Mutating a nanobody against an ANTAR domain-containing protein

The target is an ANTAR domain-containing protein from Amycolatopsis thailandensis: MHRPDPSGLIEQAKGMIMLMCTCDAEQAFAALREVSRHTQVTLHDVADVIVASGTRTVLTTVDEDTARRIRREVRLRIFGAFEK

The starting nanobody, numbered sequentially along its chain, is: QVQLQESGGGLVQAGGSLRLSCAASGRTSSGYVVGWFRQAPGKEREFVAAIILGNGKTKYVDSVKGRFTISRDNSKNTVYLEMNSLKPEDTAVYYCGAAPLGIPRFIGPENVTYWGQGTQVTVSS

A model of the two together, with the target as the first chain:
């Protein structure tokens, strides 16, 4: 399976986040940037993890520990508004 | 950019009711959390209640559960706080706050992106 170019993968991840949080593209991109900043992983690799999780695709850009950190941070950013 | 305007504050006797309104202008969307905080004199601003605009999910501080109800009318870009069975300890300036989803822990006032100016609620004995 060919991976999309960096901008295409980011757009796919934005689309998935927009669906998950019922939000617009600007908010989805902001969430991606915050995950990237907090995990110290590039936007491209964050997007790769999100898209791979949604499509059950094998990851090739980050190790499993990093992927788990990214998935945890995404969950916090999308669903963690009411966490203490 | 989002602007928030509170209204509905005032003086009420203990046991009474008030309804606060928070009217939003600018770019709010289903991907926002909107809520209420309050600040009594000499105290820190504390969380009261919040609602996620897109799905209507709510959260309340324990001291107001069963007495306060937060709701939304997305067609009017307005969030309401219905306050019943008011007590003197509910006396405070009430602030409307908003943040986009993606910023967690809205319960902490430091995580709120936009604030209104506040409306005074005074509950007399």
């Amino acid at each position: 399976m060919h991976r999309p170019d960096p901008s295409g993968l980011i757009e796919q991840a934005k689309g998935m986040i927009m669906l998950m949080c019922t939000c617009d593209a600007e908010q989805a991109f902001a969430a991606l940037r915050e995950v990237s900043r907090h995990t110290q992983v590039t936007l491209h690799d964050v997007a790769d993890v999100i898209v791979a999780s949604g499509t059950r695709t094998v990851l090739t850009t980050v190790d499993e520990d990093t992927a788990r950190r990214i998935r945890r941070e995404v969950r916090l950013r999308i669903f963690g508004a009411f966490e203490k | 950019q989002v602007q928030l305007q509170e209204s509905g504050g005032g003086l009420v006797q203990a046991g009474g009711s008030l309804r606060l309104s928070c009217a939003a202008s600018g770019r709010t969307s289903s991907g926002y959390v909107v809520g209420w905080f309050r600040q009594a004199p000499g105290k820190e601003r504390e969380f009261v209640a919040a609602i996620i605009l897109g799905n209507g999910k709510t959260k309340y501080v324990d001291s107001v559960k069963g007495r306060f109800t937060i709701s939304r009318d997305n067609s009017k870009n307005t969030v309401y706080l219905e306050m019943n069975s008011l007590k003197p300890e509910d006396t405070a300036v009430y602030y409307c706050g908003a943040a986009p989803l993606g910023i967690p822990r809205f319960i902490g006032p430091e995580n709120v992106t936009y604030w209104g100016q506040g409306t005074q609620v005074t509950v007399s004995s």

All structures and binding changes here come from a computational model judging predicted interfaces, not from measurement.

Trial 1. Arg105Ser, in the binder's CDR3, pushes predicted binding downward. A long, positively charged side chain gives way to a small polar one. Neither version can be placed reliably on the target, so there are no contacts to explain the loss. The starting design remains the incumbent, the best so far.

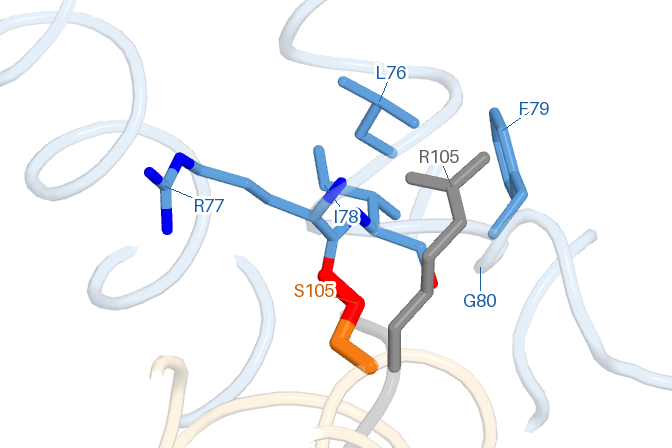
Arg105Ser near target residues Leu76 to Gly80, with the binders overlaid, the old side chain gray, the new one orange and the target's residues blue. Here and below, any dashes link polar atoms that lie close in one sampled model; the text goes by what most predictions agree on, which may be fewer bonds.

Trial 2. The variant combining Tyr32Ala in CDR1, Lys57Arg in CDR2 and Ile103Met in CDR3 shows a loss in predicted affinity. It removes an aromatic ring, exchanges one positive residue for another and makes a hydrophobic side chain more flexible. The binder's placement is still uncertain, and no single mutation can be blamed.

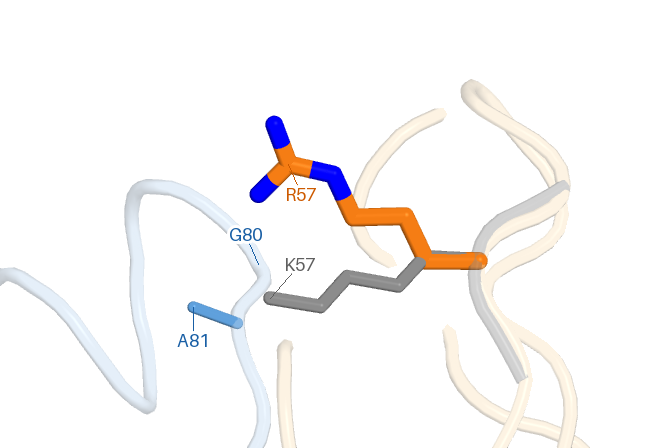
Lys57Arg in overlaid binders, with target Gly80 and Ala81.

Trial 3. Against the incumbent, Ser30Arg and Gly31His in CDR1, together with Arg105Leu in CDR3, are predicted to bind worse. CDR1 gains bulk while CDR3 trades a charge for a hydrophobic group. With no dependable picture of either complex, the cause stays open.

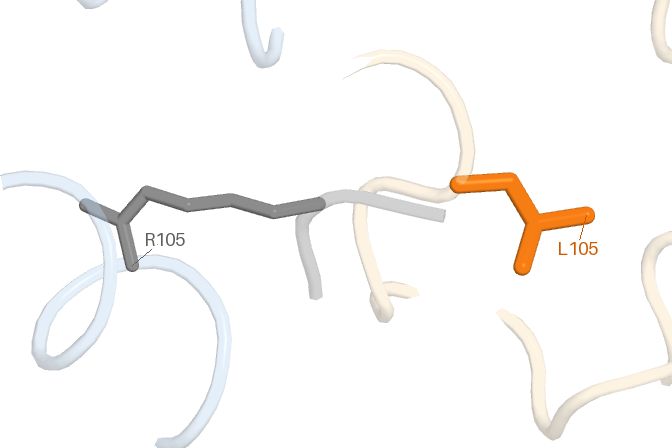
Arg105Leu in overlaid binders, with no target residue near enough to draw.

Trial 4. The verdict on Gly31Ile, in CDR1, is greatly improved predicted binding. The nanobody now takes up a well-defined position, in which the backbone of its Ile31 hydrogen-bonds to Gln27 on a target helix. Because this bond does not use the new side chain, the benefit may be indirect: glycine is very flexible, and a branched isoleucine could hold the loop in a shape that suits the target. This variant becomes the incumbent.

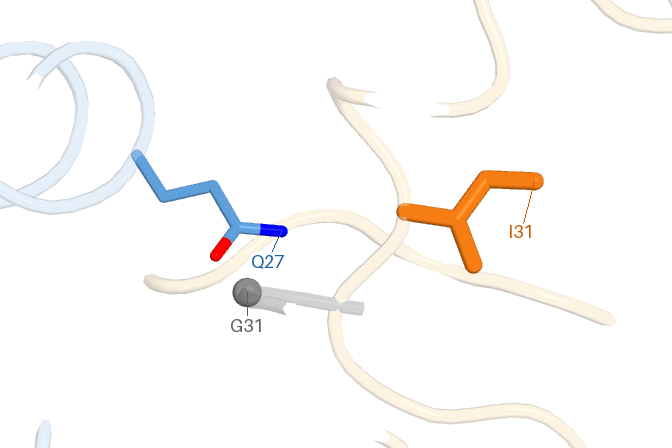
Gly31Ile in overlaid binders, with target Gln27.

Trial 5. Ile103Ser, in CDR3, moves predicted binding upward. The isoleucine only grazes target Arg77 and Ala81, and the serine only grazes Arg77. Elsewhere, binder Asn55 comes to rest against target Thr22, while binder Leu101 leaves target Gln27. A small polar residue may suit a position that buries so little against the target, though the contacts offer no firm explanation. Ser103 joins Ile31 in the incumbent.

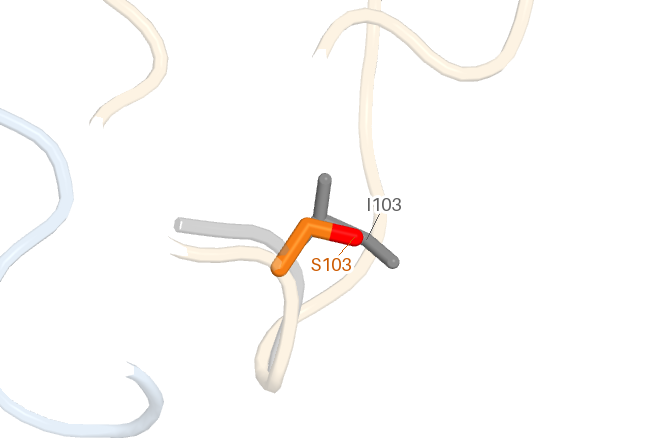
Ile103Ser, with no target residue within drawing distance.

Trial 6. Arg105Ser, tried again on the new incumbent, gives a loss in computed affinity. The arginine lies along target Glu83 and Lys84 and shares a backbone hydrogen bond with target Gly80. The serine instead bonds to the backbones of target Leu76 and Ala81 and touches Phe82. Its neighbours lose packing, binder Pro104 with target Leu76 and binder Phe106 with target Ala81. The new bonds apparently do not repay what is lost, and the incumbent stands.

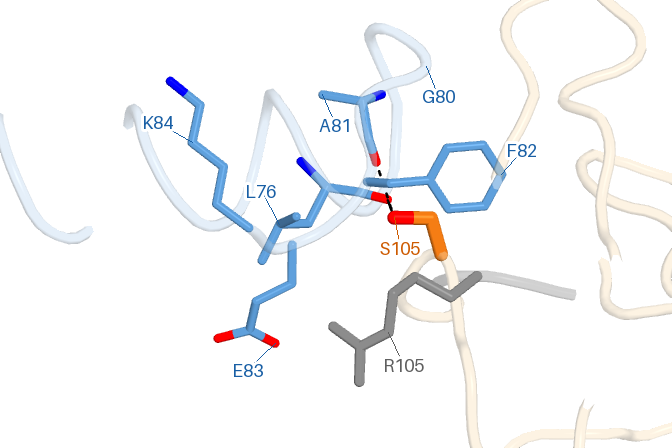
Arg105Ser with target Leu76 and the stretch from Gly80 to Lys84.

Trial 7. Compared with the incumbent, Lys57Ile in CDR2 is about equivalent in predicted binding. Either side chain merely brushes target Phe82, and new packing between binder Val33 and that ring brings no clear benefit. The charge at position 57 seems to matter little in this setting. The lysine stays.

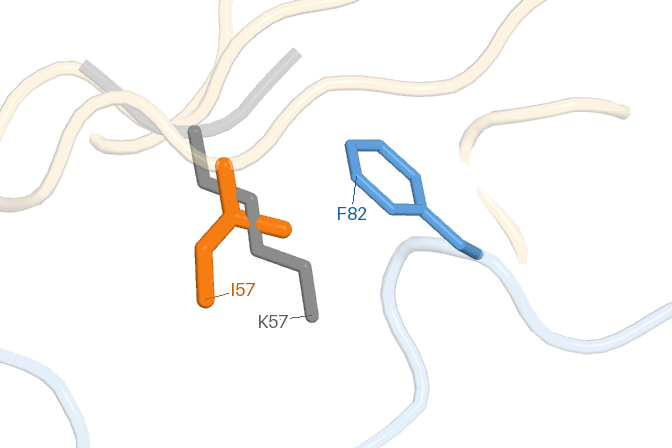
Lys57Ile beside target Phe82.

Trial 8. For Ile52Leu in CDR2 with Arg105Ser and Ile107Tyr in CDR3, the computed verdict is improved binding. Binder residue 52 sits against target Phe82 before and after. Binder Ile107 also meets only that ring, whereas the larger Tyr107 extends to target Glu83 and Lys84 and hydrogen-bonds to the backbone of Phe82. Binder Ser105 exchanges the arginine's contacts for a bond to the backbone of target Glu83, and binder Pro104 and Phe106 lose the same packing as in trial 6. The tyrosine may cover the surface that the arginine vacates, making a serine that hurts on its own acceptable here, but no trial separates its effect from the leucine's. All three mutations are carried forward.

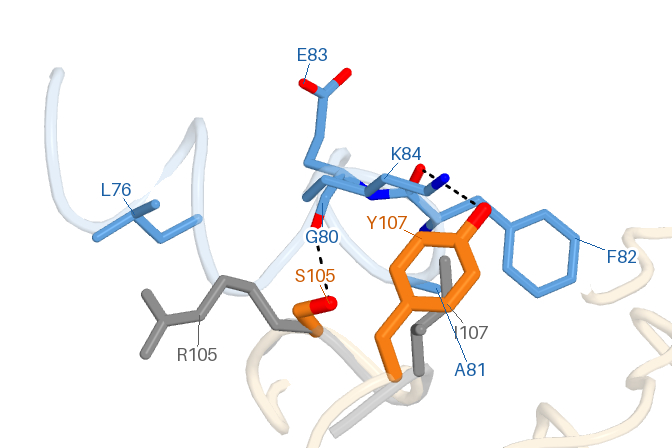
Arg105Ser and Ile107Tyr with target Leu76 and Gly80 to Lys84.

Trial 9. Lys59Tyr, in CDR2, drives predicted binding sharply downward. Both residues lie against target Phe82, a reminder that lysine has a hydrocarbon stem as well as a charge. Binder Phe106 now reaches that ring, and binder Tyr32 bonds to the backbone of target Cys21. However, binder Lys57 loses its packing with Phe82, and binder Ser105 and Tyr107 lose their respective bond and packing with target Glu83. A broad, rigid ring at position 59 probably upsets the fit around this target loop, and the incumbent is kept.

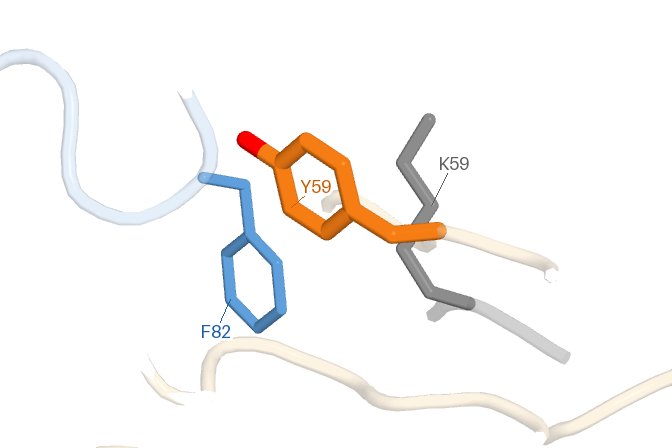
Lys59Tyr beside target Phe82.

Trial 10. Variant Thr58Ile, in CDR2, shows essentially no change in predicted affinity. Polar or hydrophobic, this residue only skims target Phe82. Binder Tyr32 gains a hydrogen bond to the backbone of target Cys21, while binder Tyr107 loses its bond to the backbone of Phe82. These shifts may cancel, or each may be worth little. The threonine is retained.

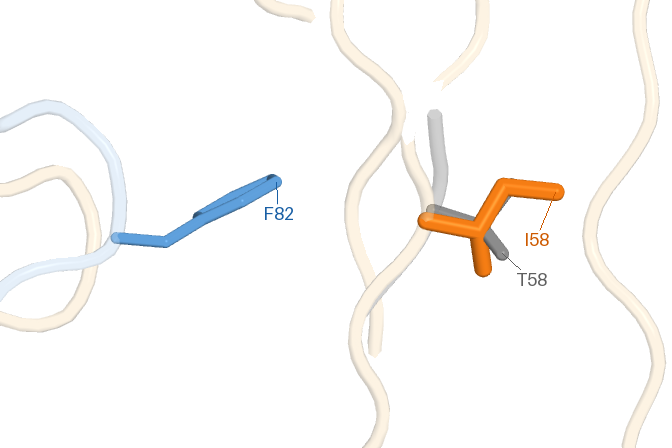
Thr58Ile near target Phe82.

Trial 11. Set against the incumbent, Tyr32Phe in CDR1 is predicted to bind worse. The mutation removes only a hydroxyl, and the ring still rests on target Cys21, so the contacts do not account for the loss. Binder Tyr32 bonds to that cysteine's backbone in some other variants, which hints at a useful polar role, but the incumbent shows no such bond. The tyrosine stays.

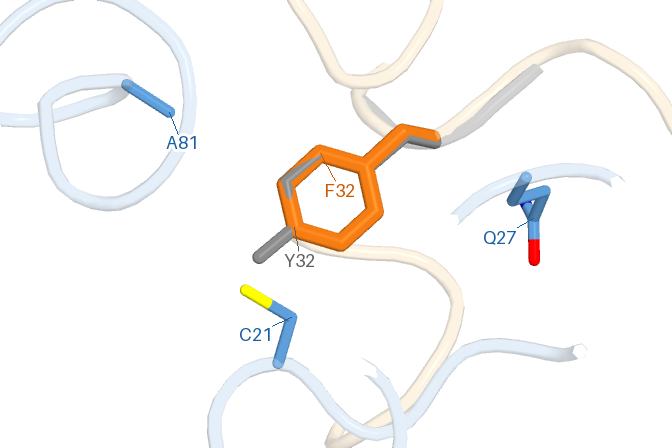
Tyr32Phe with target Cys21, Gln27 and Ala81.

Trial 12. The verdict on Gly102His, in CDR3, is greatly reduced predicted binding. In the incumbent, the glycine's backbone is hydrogen-bonded to Arg77 in a target helix, including a direct link between the main chains. With histidine, the binder no longer has a reliable placement. Such a close approach probably leaves no room for a ring, and the mutation is dropped.

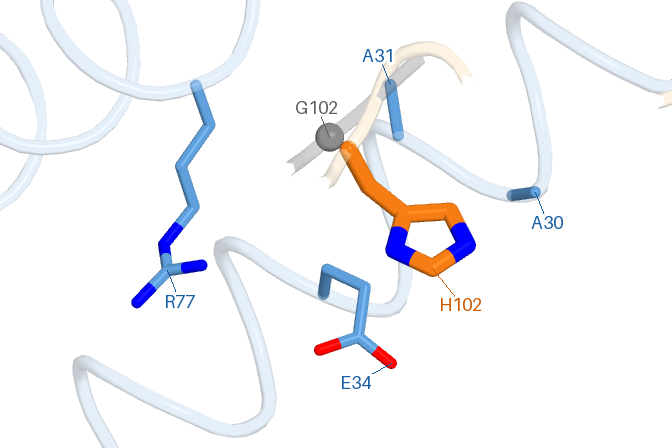
Gly102His with target Ala30, Ala31, Glu34 and Arg77.

Trial 13. Gly102Val, at the same position, sends predicted binding steeply downward. The bonded arrangement with target Arg77 again gives way to an uncertain complex. Since a compact hydrophobic residue fails as a polar ring does, the likely requirement is glycine itself, either for its small size or for the backbone angles it allows. The incumbent is unchanged.

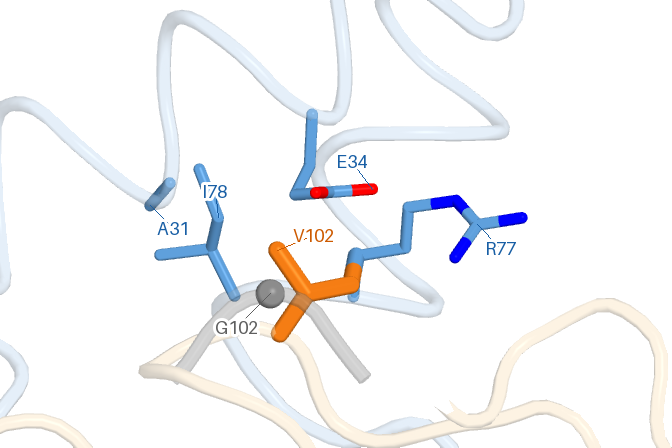
Gly102Val with target Ala31, Glu34, Arg77 and Ile78.

Trial 14. The variant carrying Tyr32Phe in CDR1 with Ser103Gly and Tyr107Arg in CDR3 shows a large loss in modelled affinity. In the incumbent, Tyr32 meets target Cys21, Ser103 lightly touches target Leu76 and Arg77, and Tyr107 spans target Phe82 to Lys84. The variant cannot be positioned with confidence and is set aside. Tyr32Phe is already unfavorable alone; a looser CDR3 or the missing ring at position 107 may add to the damage, but their shares are unknown.

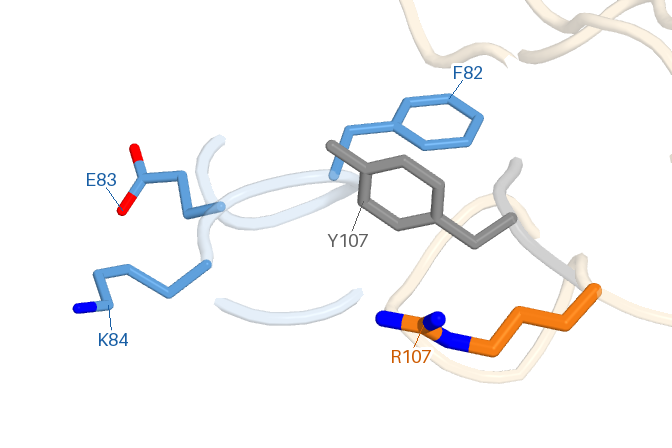
Tyr107Arg with target Phe82, Glu83 and Lys84.

Trial 15. Relative to the incumbent, Leu52Glu and Gly54Thr in CDR2, with Pro104Ser in CDR3, are predicted to bind far worse. Beforehand, binder Leu52 presses on target Phe82, binder Gly54 just reaches target Thr22, and binder Pro104 leans on target Arg77. Afterwards, no trustworthy arrangement emerges. A charge in a hydrophobic contact, extra bulk at a glycine or the loss of proline's rigidity could each be responsible. None of the mutations is kept.

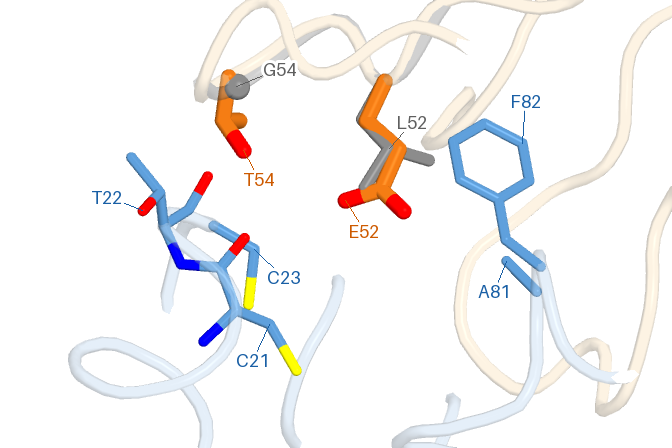
Gly54Thr and Leu52Glu in overlaid binders, with target Cys21, Thr22, Cys23, Ala81 and Phe82.

Trial 16. The computed verdict on Phe106Tyr, in CDR3, is reduced binding. The phenylalanine shares a backbone hydrogen bond with target Ala81, whereas the tyrosine keeps no consistent contact. Binder Leu101 also leaves target Ile78, and the Ser105 bond and Tyr107 packing with target Glu83 disappear. New contacts from binder Tyr32, Leu52 and Ser105, to target Cys21, Ala81 and Leu76 respectively, do not appear to compensate. The added hydroxyl seems to shift how CDR3 sits, and the incumbent stands.

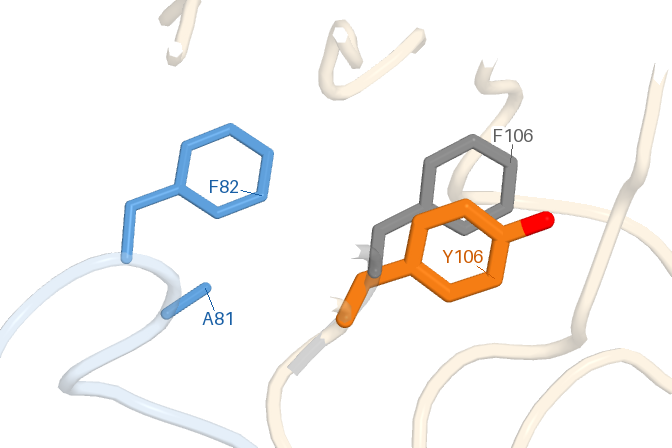
Phe106Tyr with target Ala81 and Phe82.

The best design overall comes from trial 8 and carries Gly31Ile, Ile52Leu, Ile103Ser, Arg105Ser and Ile107Tyr. It is predicted to bind far better than the start, through a confidently modelled interface.

Its sequence is: QVQLQESGGGLVQAGGSLRLSCAASGRTSSIYVVGWFRQAPGKEREFVAAILLGNGKTKYVDSVKGRFTISRDNSKNTVYLEMNSLKPEDTAVYYCGAAPLGSPSFYGPENVTYWGQGTQVTVSS

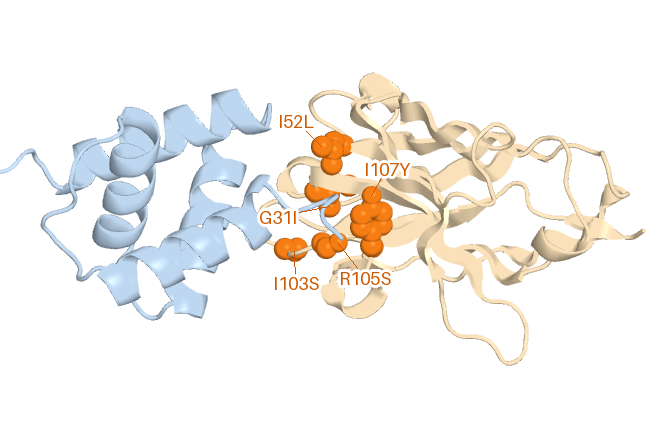
The whole final complex, with the target pale blue, the binder pale orange and the side chains that differ from the start as orange spheres.

The predictions favor a binder that surrounds target Phe82 with hydrocarbon surface, supplied here by binder Val33, Ala50, Leu52, Tyr107 and probably the stems of Lys57 and Lys59. Tyr107 extends that coverage to target Glu83 and Lys84. Serine at binder position 105 appears in an improved design only alongside Leu52 and Tyr107; without them, arginine is preferred.

They also favor a CDR3 that lies close enough for backbone hydrogen bonds, from binder Gly102 to target Arg77 and from binder Phe106 to target Ala81. Beside these, binder Leu101 fits among target Cys21, Cys23, Ala31 and Ile78, binder Pro104 rests on Arg77, and serine suits position 103 better than isoleucine. In CDR1, isoleucine is strongly preferred to glycine at position 31. The backbones of binder Ser29 and Ile31 engage target Gln27, binder Arg27 forms a salt bridge with target Glu26, and binder Tyr32 covers target Cys21.

The changes to avoid, on these predictions, are a side chain at binder position 102, tyrosine at 59 or 106, and phenylalanine at 32. Charged residues at 52 and 107 are suspect, though they appear only in combination with other mutations. Isoleucine at 57 or 58 is tolerated, with no expected gain in binding.